The target is a DUF4174 domain-containing protein from an Akkermansiaceae bacterium, and the chain may be one domain of the full protein. The binder is a 68-residue minibinder built from three helices joined by loops. Every structure and every outcome here is computed: the verdicts on binding reflect how good the interface is predicted to be, and no experiment stands behind them.

Target sequence: MGYIASILVFITSMACAGEQIADFQWNSRLLVLSGASGEAVARIAADEAGIRERDIKVFVLGGSGAKRFPVPEKLAGEFAERLDPDAGAPMVYLIGKDGRTTLRWPMGEFTLEKLYASIDIMPMRQREMRERGQGAGKPEAP
Starting design: MEDEELLELFLKIMKDMAENGDWDYNKYFEKYKDELEKFGIKDYYDYAKKGLKLIKKYGVPLDKLPPS

Modelled complex:
Amino acid sequence: MGYIASILVFITSMACAGEQIADFQWNSRLLVLSGASGEAVARIAADEAGIRERDIKVFVLGGSGAKRFPVPEKLAGEFAERLDPDAGAPMVYLIGKDGRTTLRWPMGEFTLEKLYASIDIMPMRQREMRERGQGAGKPEAP
Amino acid sequence: MEDEELLELFLKIMKDMAENGDWDYNKYFEKYKDELEKFGIKDYYDYAKKGLKLIKKYGVPLDKLPPS
């Protein structure tokens, strides 16, 4: 029964919505909010350009904004297993494009500035910006 | 502390991560905690913020580092 049958189903779904963390590998960074505050959701929603520039997909597991940033049921299960979001206070998680690297912040300490700095310092992000002609990481004259 | 000394530390850490193929930033932050504290870096956000300023000023030769 193997992975092949599951892969075919998910390959069809990748065109519309991913159901596994692996479906996003090398394409997207995953921003996962557990117990999301209205402020965090509003700030993320207000800066679509900054989010899109960094290939970020946003998912709200609980709290404010779940309707705006829905999570497919299977993907929510993978997030629960990987991140253990029920273990404590509201949190924001970032899963890198490798599908493995994970950063986390308490919800009350989260800002877009922290998120963007944390992504932008990553070597792959710096390389992306240079290859795409984006501003961050572009050398400037002394 | 000089910006050049901090840049050398950042590059050292990035090289170590690349050589091990390991992008667990929390692990490497703990590994270099004492050295980072000499520059007033107390968490990953401090690391990222100061690192970005240095990258903007000096450029970054990151071609050999793994993706994240």

The starting design lies across a strand, a helix and a loop of the target. At one end, the binder's W23 and Y25 rest on the target's T101, with Y25 also reaching L103. In the middle, helix 3 lies along the target helix that holds E113, K114, A117, S118, D120 and I121. Here the binder's Y44 covers L103 and S118, Y45 hydrogen-bonds to E113 and lies against K114 and A117, and A48, L52 and I55 gather around I121. At the far end, the binder's L62 and L65 sit against the target's P123, and S68 meets M122.

Each variant below starts from the best design so far, which at first is this one.

**Variant 1: W23->F**

Carrying W23->F, the binder is predicted to be about unchanged in binding relative to the starting design, which stays the best so far. W23 sits in the loop before helix 2, against the target's T101. F23 instead makes a backbone hydrogen bond to T101. Elsewhere I55 loses I121 and Q126, and L65 loses P123. One aromatic ring replaces another, which may be why the change is tolerated.

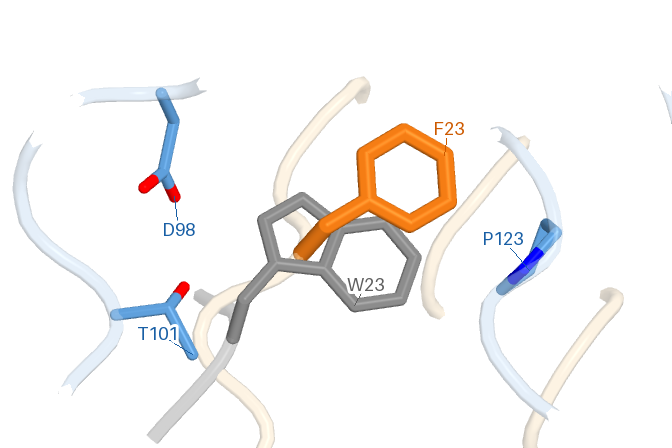
Close-up of W23->F, with the old side chain in gray, the new one in orange and the target's D98, T101 and P123 in blue. The close-ups each come from a single predicted structure, whose polar contacts are dashed; a bond that most other predictions lack is treated as absent in the text.

**Variant 2: Y44->I with Y45->K**

Summary for Y44->I with Y45->K: a large predicted setback, so the starting design remains the reference. Both residues are on helix 3. Y44 covers the target's L103 and S118, while Y45 bonds to E113 and lies on K114 and A117. The model finds no pose it trusts for the variant, so there are no new contacts to read. Losing two aromatic rings at once probably hurts, but the pair cannot be separated.

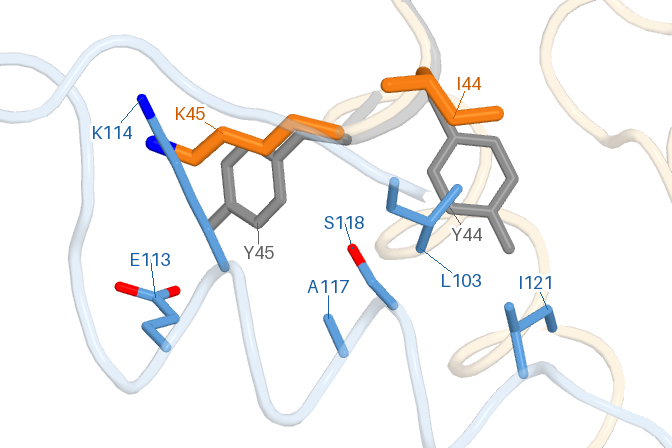
Close-up of Y45->K and Y44->I, the variant laid onto the earlier design's pose, with the target's L103, E113, K114, A117, S118 and I121.

**Variant 3: L65->E**

It would seem that L65->E leaves predicted affinity for the target about where it was, and the best design so far is still the start. L65, in the C-terminal loop, rests on the target's P123; E65 holds no lasting contact. Y25 moves from T101 to T102, I55 loses I121 and L62 loses Q126. A charged side chain is a poor match for a proline, yet the prediction hardly moves, which suggests that L65 contributes little.

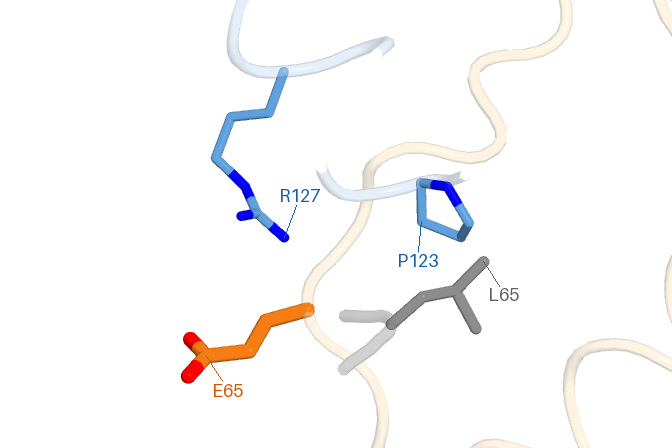
Close-up of L65->E, with the target's P123 and R127.

**Variant 4: K56->F with V60->S**

In the event of K56->F with V60->S, predicted affinity for the target will probably stay put, and neither substitution is carried forward. K56, late in helix 3, only grazes the target's E140, and F56 finds nothing steady. V60, in the next loop, has no steady partner, and S60 just brushes Q126 and R130. Y25 loses T101 and L65 loses P123. Both positions look peripheral, which fits the small effect.

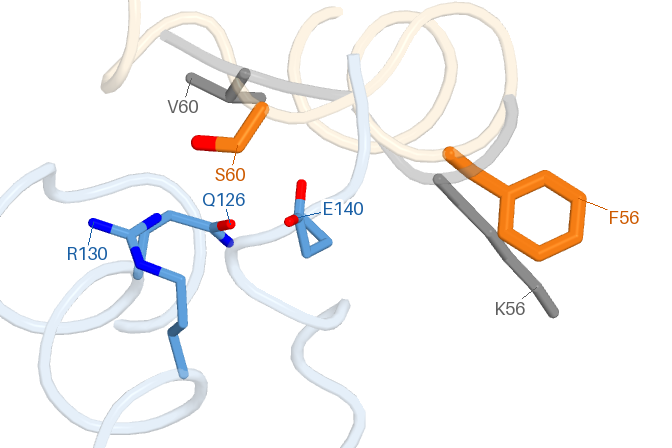
Close-up of K56->F and V60->S, with the target's Q126, R130 and E140.

**Variant 5: Y25->D with I55->S**

Carrying Y25->D and I55->S, the binder is predicted to be severely impaired in binding relative to the starting design, which is kept. Y25, on helix 2, covers the target's T101 and L103; I55, on helix 3, covers I121 and Q126. No trustworthy pose emerges for the variant. Both replacements are smaller and more polar, so lost nonpolar surface is a likely cause, though the blame cannot be divided between them.

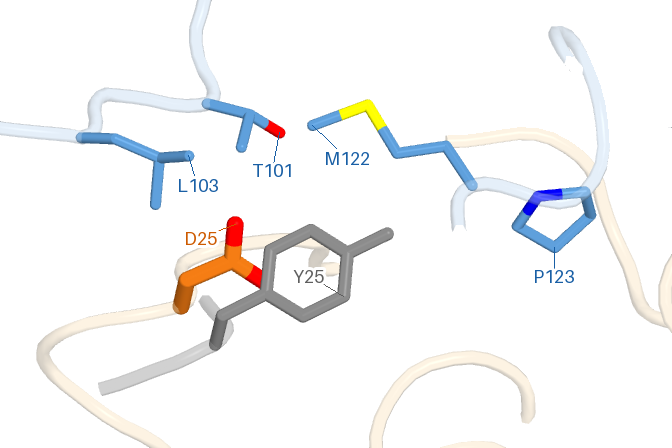
Close-up of Y25->D, with the target's T101, L103, M122 and P123.

**Variant 6: N26->F with D63->Q**

Summary for N26->F with D63->Q: a predicted setback, and the starting design stands. N26, on helix 2, lightly touches the target's T102, and D63, in the C-terminal loop, lightly touches R127. The variant has no reliable pose. D63->Q removes a negative charge near an arginine, which may matter, but N26->F could equally be responsible.

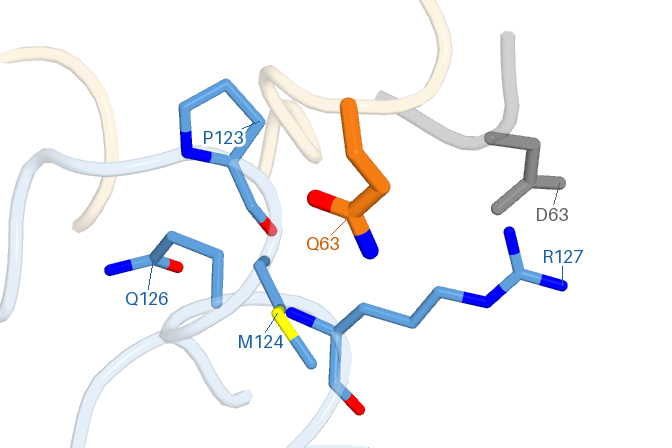
Close-up of D63->Q, the variant laid onto the earlier design's pose, with the target's P123, M124, Q126 and R127.

**Variant 7: Y45->W**

It would seem that Y45->W leaves predicted affinity for the target about where it was, so the best design so far does not change. Y45 bonds to the target's E113 and lies against E113, K114 and A117. W45 keeps only K114, while Y25 trades T101 for T102. The hydrogen bond is lost without a clear penalty, perhaps because a large aromatic ring still covers the helix.

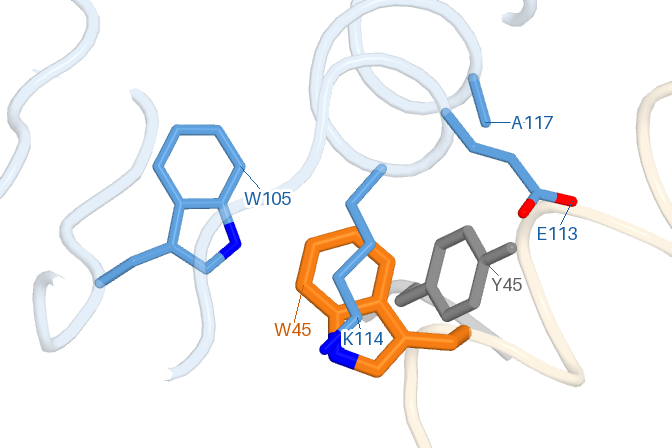
Close-up of Y45->W, with the target's W105, E113, K114 and A117.

**Variant 8: Y44->D with Y45->R**

In the event of Y44->D with Y45->R, predicted affinity for the target will probably decrease sharply, and the starting design is retained. These are the two helix 3 tyrosines again, over the target's L103 and S118 and over E113, K114 and A117. The model gives no dependable pose. Two charged side chains replace two aromatic ones, a likely poor trade beside L103 and A117, but neither substitution is tested alone.

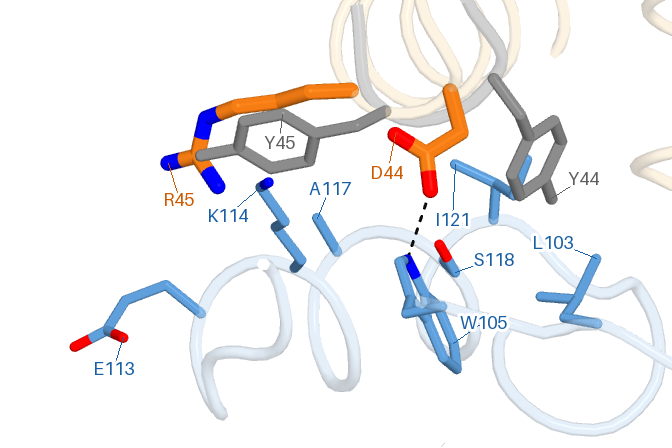
Close-up of Y45->R and Y44->D, with the target's L103, W105, E113, K114, A117, S118 and I121.

**Variant 9: L52->R**

Carrying L52->R, the binder is predicted to be about unchanged in binding relative to the starting design, still the best so far. L52, midway along helix 3, lies on the target's A117, D120 and I121. R52 forms a salt bridge with D120 and keeps I121, but gives up A117. Y47 gains I121, and Y25 shifts from T101 to T102. The new charge pairing may offset the lost nonpolar contact.

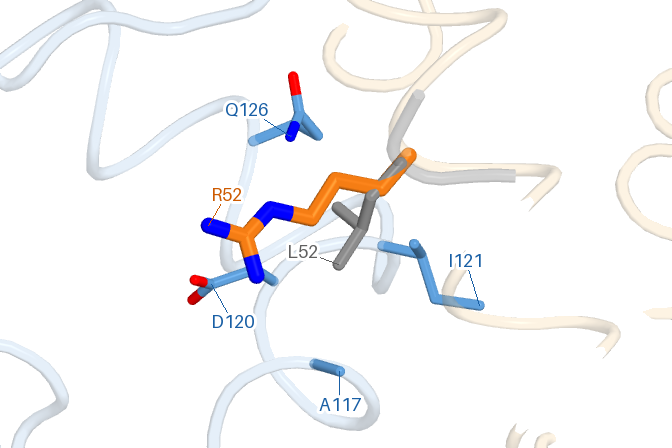
Close-up of L52->R, with the target's A117, D120, I121 and Q126.

**Variant 10: Y45->E with L65->N**

Summary for Y45->E with L65->N: a predicted setback, and neither substitution is kept. Y45 has its bond to the target's E113 and its contacts with K114 and A117, and L65 has P123. The variant yields no pose worth reading. E45 would put a negative charge near E113, a plausible cost. L65->E alone is tolerated, which points towards position 45 without proving it.

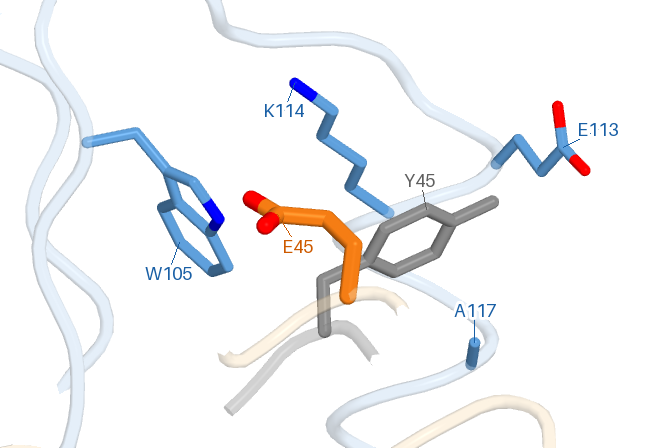
Close-up of Y45->E, with the target's W105, E113, K114 and A117.

**Variant 11: K56->N**

It would seem that K56->N leaves predicted affinity for the target about where it was, and the starting design keeps its place. K56 grazes the target's E140, and the shorter N56 grazes G137 instead. L65 gains a backbone hydrogen bond to R127. With so little contact before or after, position 56 probably has little influence.

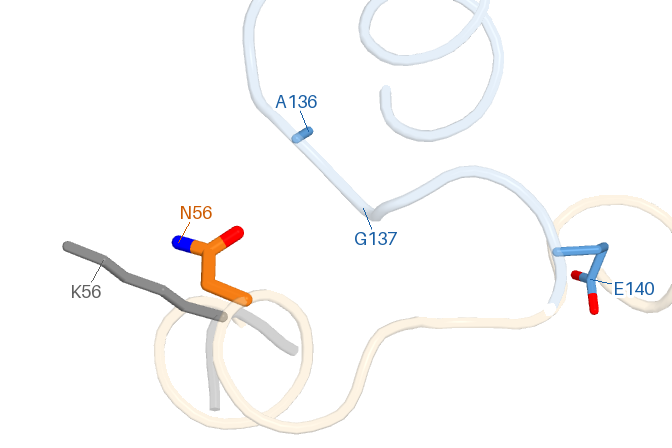
Close-up of K56->N, with the target's A136, G137 and E140.

**Variant 12: I55->L with L65->V**

In the event of I55->L with L65->V, predicted affinity for the target will probably stay put, and the best design so far is unchanged. L55 keeps both of I55's partners, the target's I121 and Q126. V65 is smaller than L65 and only skims P123. Both substitutions keep a nonpolar side chain, which likely explains the small effect.

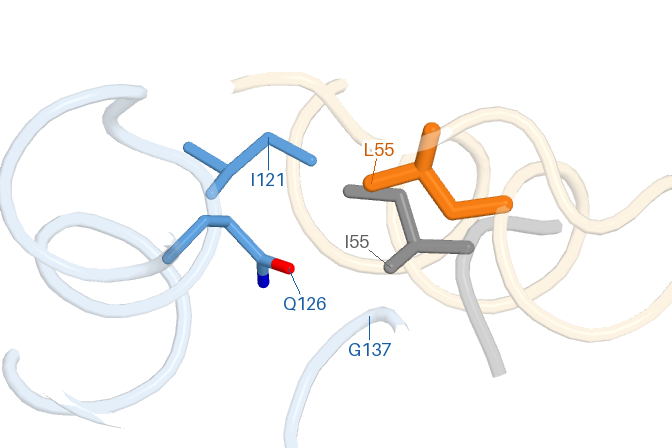
Close-up of I55->L, with the target's I121, Q126 and G137.

**Variant 13: P66->F**

Carrying P66->F, the binder is predicted to be greatly improved in binding relative to the starting design, and F66 is carried forward in a new best design. P66, near the C-terminus, hardly meets the target's P123, whereas F66 lies firmly against it. L62 gains I121, D63 gains Q126, and Y25 exchanges T101 for T102; L65 gives up P123. A large nonpolar ring suits an exposed proline, the likeliest source of the gain.

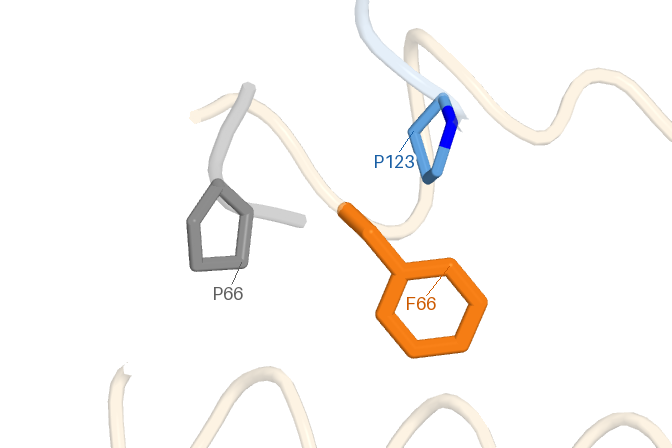
Close-up of P66->F, the old binder laid onto the new pose, with the target's P123.

**Variant 14: F66->H**

Summary for F66->H: a large predicted setback, so F66 stays. F66 rests on the target's P123, while H66 makes only light contact with P123 and M124. Farther away, D24 loses a salt bridge with R104, and Y25 loses its backbone-to-backbone hydrogen bond and its packing with T102. Histidine is aromatic but more polar, which probably weakens its hold on the proline.

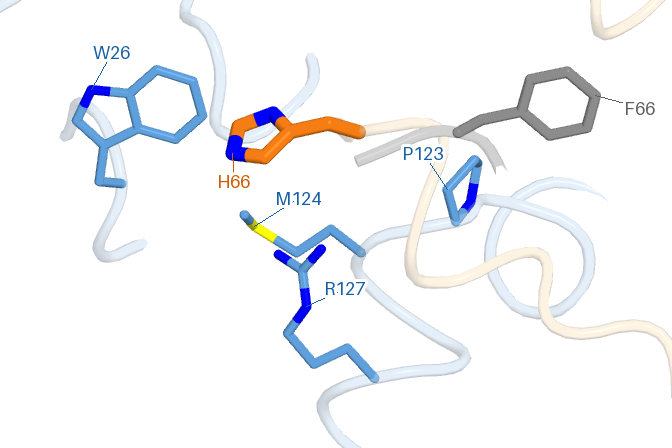
Close-up of F66->H, the old binder laid onto the new pose, with the target's W26, P123, M124 and R127.

**Variant 15: Y25->H with I55->V**

It would seem that Y25->H with I55->V leaves predicted affinity for the target higher, and both join F66 in the new best design. Y25 lies on the target's T102, L103 and M122, with a backbone-to-backbone hydrogen bond to T102. H25 covers T101 and M122 and has a backbone hydrogen bond to T101. V55 only skims I121 and Q126, where I55 had packed on Q126.

The whole pose shifts. W23 gains a backbone hydrogen bond to T101. D24 swaps its salt bridge with R104 for contact with R100, and comes near the like-charged D98. N26 and Y44 lose hydrogen bonds to the backbones of R104 and S118. These contacts do not explain the gain, and the two substitutions cannot be credited separately.

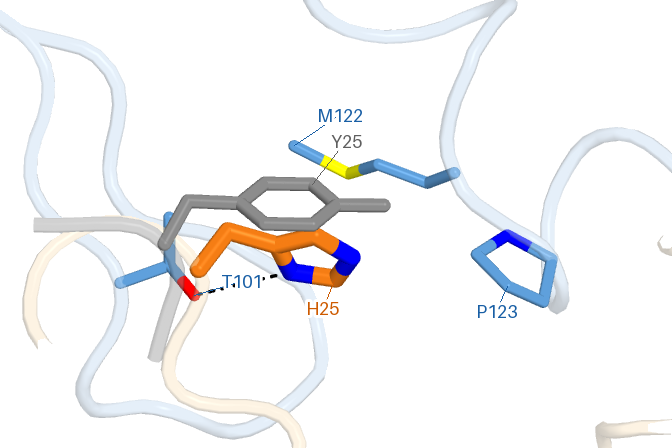
Close-up of Y25->H, the old binder laid onto the new pose, with the target's T101, M122 and P123.

**Variant 16: G51->Y**

In the event of G51->Y, predicted affinity for the target will probably decrease sharply, and G51 is kept. G51 is on helix 3, just touching the target's I121. With Y51 the model loses any convincing pose. The likely problem is size: a bulky ring replaces a residue with no side chain where the two proteins already meet.

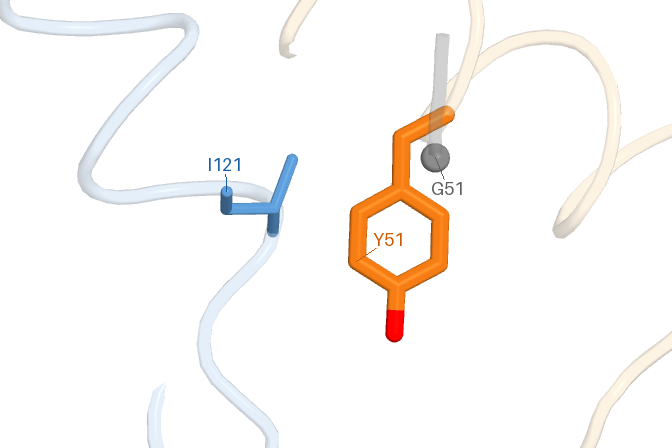
Close-up of G51->Y, with the target's I121.

**Variant 17: F66->Y**

Carrying F66->Y, the binder is predicted to be severely impaired in binding relative to the best design so far, which keeps F66. F66 covers the target's P123 and M124; Y66 retains P123 alone. D24 loses R100 and its closeness to D98, and H25 loses its backbone hydrogen bond to T101. The added hydroxyl makes the ring more polar, which may be the cause, though so large a drop is not fully explained by the contacts.

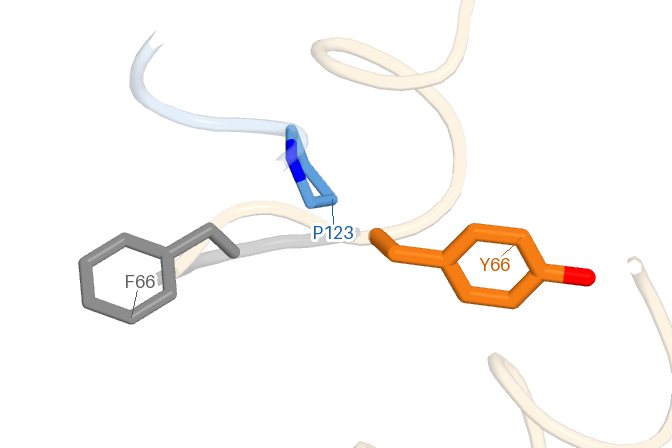
Close-up of F66->Y, the old binder laid onto the new pose, with the target's P123.

**Variant 18: Y44->L with K56->R**

Summary for Y44->L with K56->R: a large predicted setback, and neither is adopted. Y44 covers the target's L103, S118 and I121, but L44 only brushes L103. K56 grazes E140, and R56 grazes G137, K138 and P139. N26 loses its packing on T102, and Y45 its hydrogen bond to E113. The loss of the aromatic ring at 44 is the likelier cause, since other changes at 56 do little, but the pair is not separated.

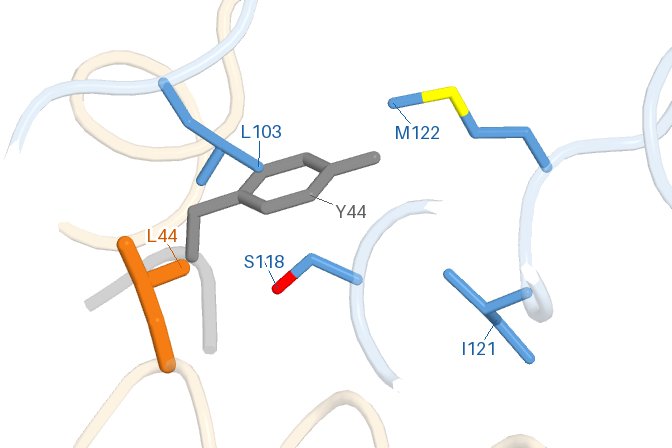
Close-up of Y44->L, with the target's L103, S118, I121 and M122.

**Variant 19: A48->R with K64->I**

It would seem that A48->R with K64->I leaves predicted affinity for the target far lower, so both are dropped. A48, on helix 3, lies against the target's I121, while K64, in the C-terminal loop, has no steady partner. No reliable pose results. A long, charged side chain in place of a small nonpolar one is the likelier culprit, though K64->I is not ruled out.

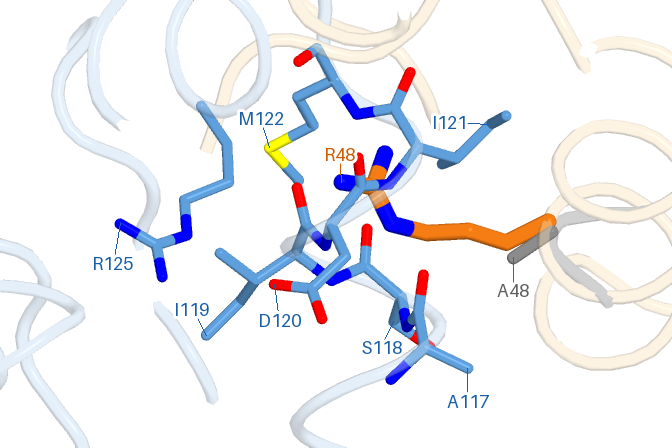
Close-up of A48->R, the variant laid onto the earlier design's pose, with the target's A117, S118, I119, D120, I121, M122 and R125.

**The final design and what this target wants**

The best design overall is the one from variant 15, carrying P66->F, Y25->H and I55->V. It is predicted to be far better than the start, with a confident modelled interface.

Final design: MEDEELLELFLKIMKDMAENGDWDHNKYFEKYKDELEKFGIKDYYDYAKKGLKLVKKYGVPLDKLFPS

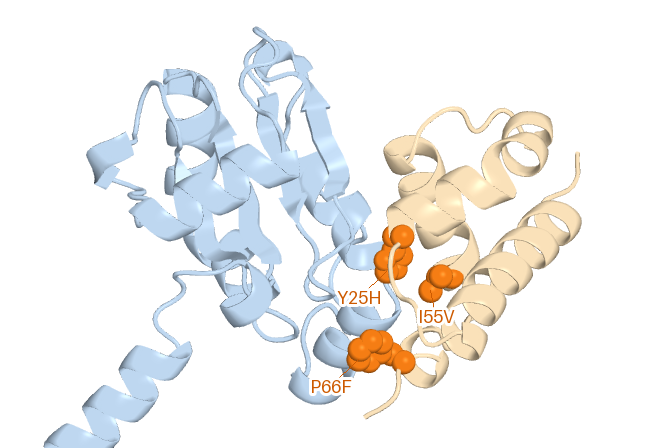
The whole final complex, with the target in pale blue, the binder in pale orange and the side chains that differ from the start as orange spheres.

The clearest lesson is at position 66. The predictions favor a large, nonpolar aromatic side chain against the target's P123 and M124: phenylalanine does far better than proline, histidine or tyrosine, each compared on its own.

Along the target helix from E113 to I121, the predictions favor keeping aromatic rings at 44 and 45. Tryptophan is tolerated at 45, while the variants with charged residues there all do worse, though always with a partner substitution. At 44, isoleucine, aspartate and leucine appear only in losing pairs. Small residues seem to suit 48 and 51, where the helices meet closely; the case is direct for G51 and shared for A48. Position 52 accepts either leucine or an arginine that can pair with D120.

At the strand edge, H25 together with V55 is favored, and D25 together with S55 is not, so credit and blame stay shared. Position 55 seems content with a nonpolar side chain. An aromatic residue at 23 is a safe choice. In the final model, D63 forms a salt bridge with the target's R130, a reason to keep its negative charge, although its only test came alongside N26->F.

Positions 56 and 65 leave more freedom, since several changes there barely move the prediction. What to avoid is bulk or charge where helix 3 presses on I121, and added polarity at the ring that covers P123.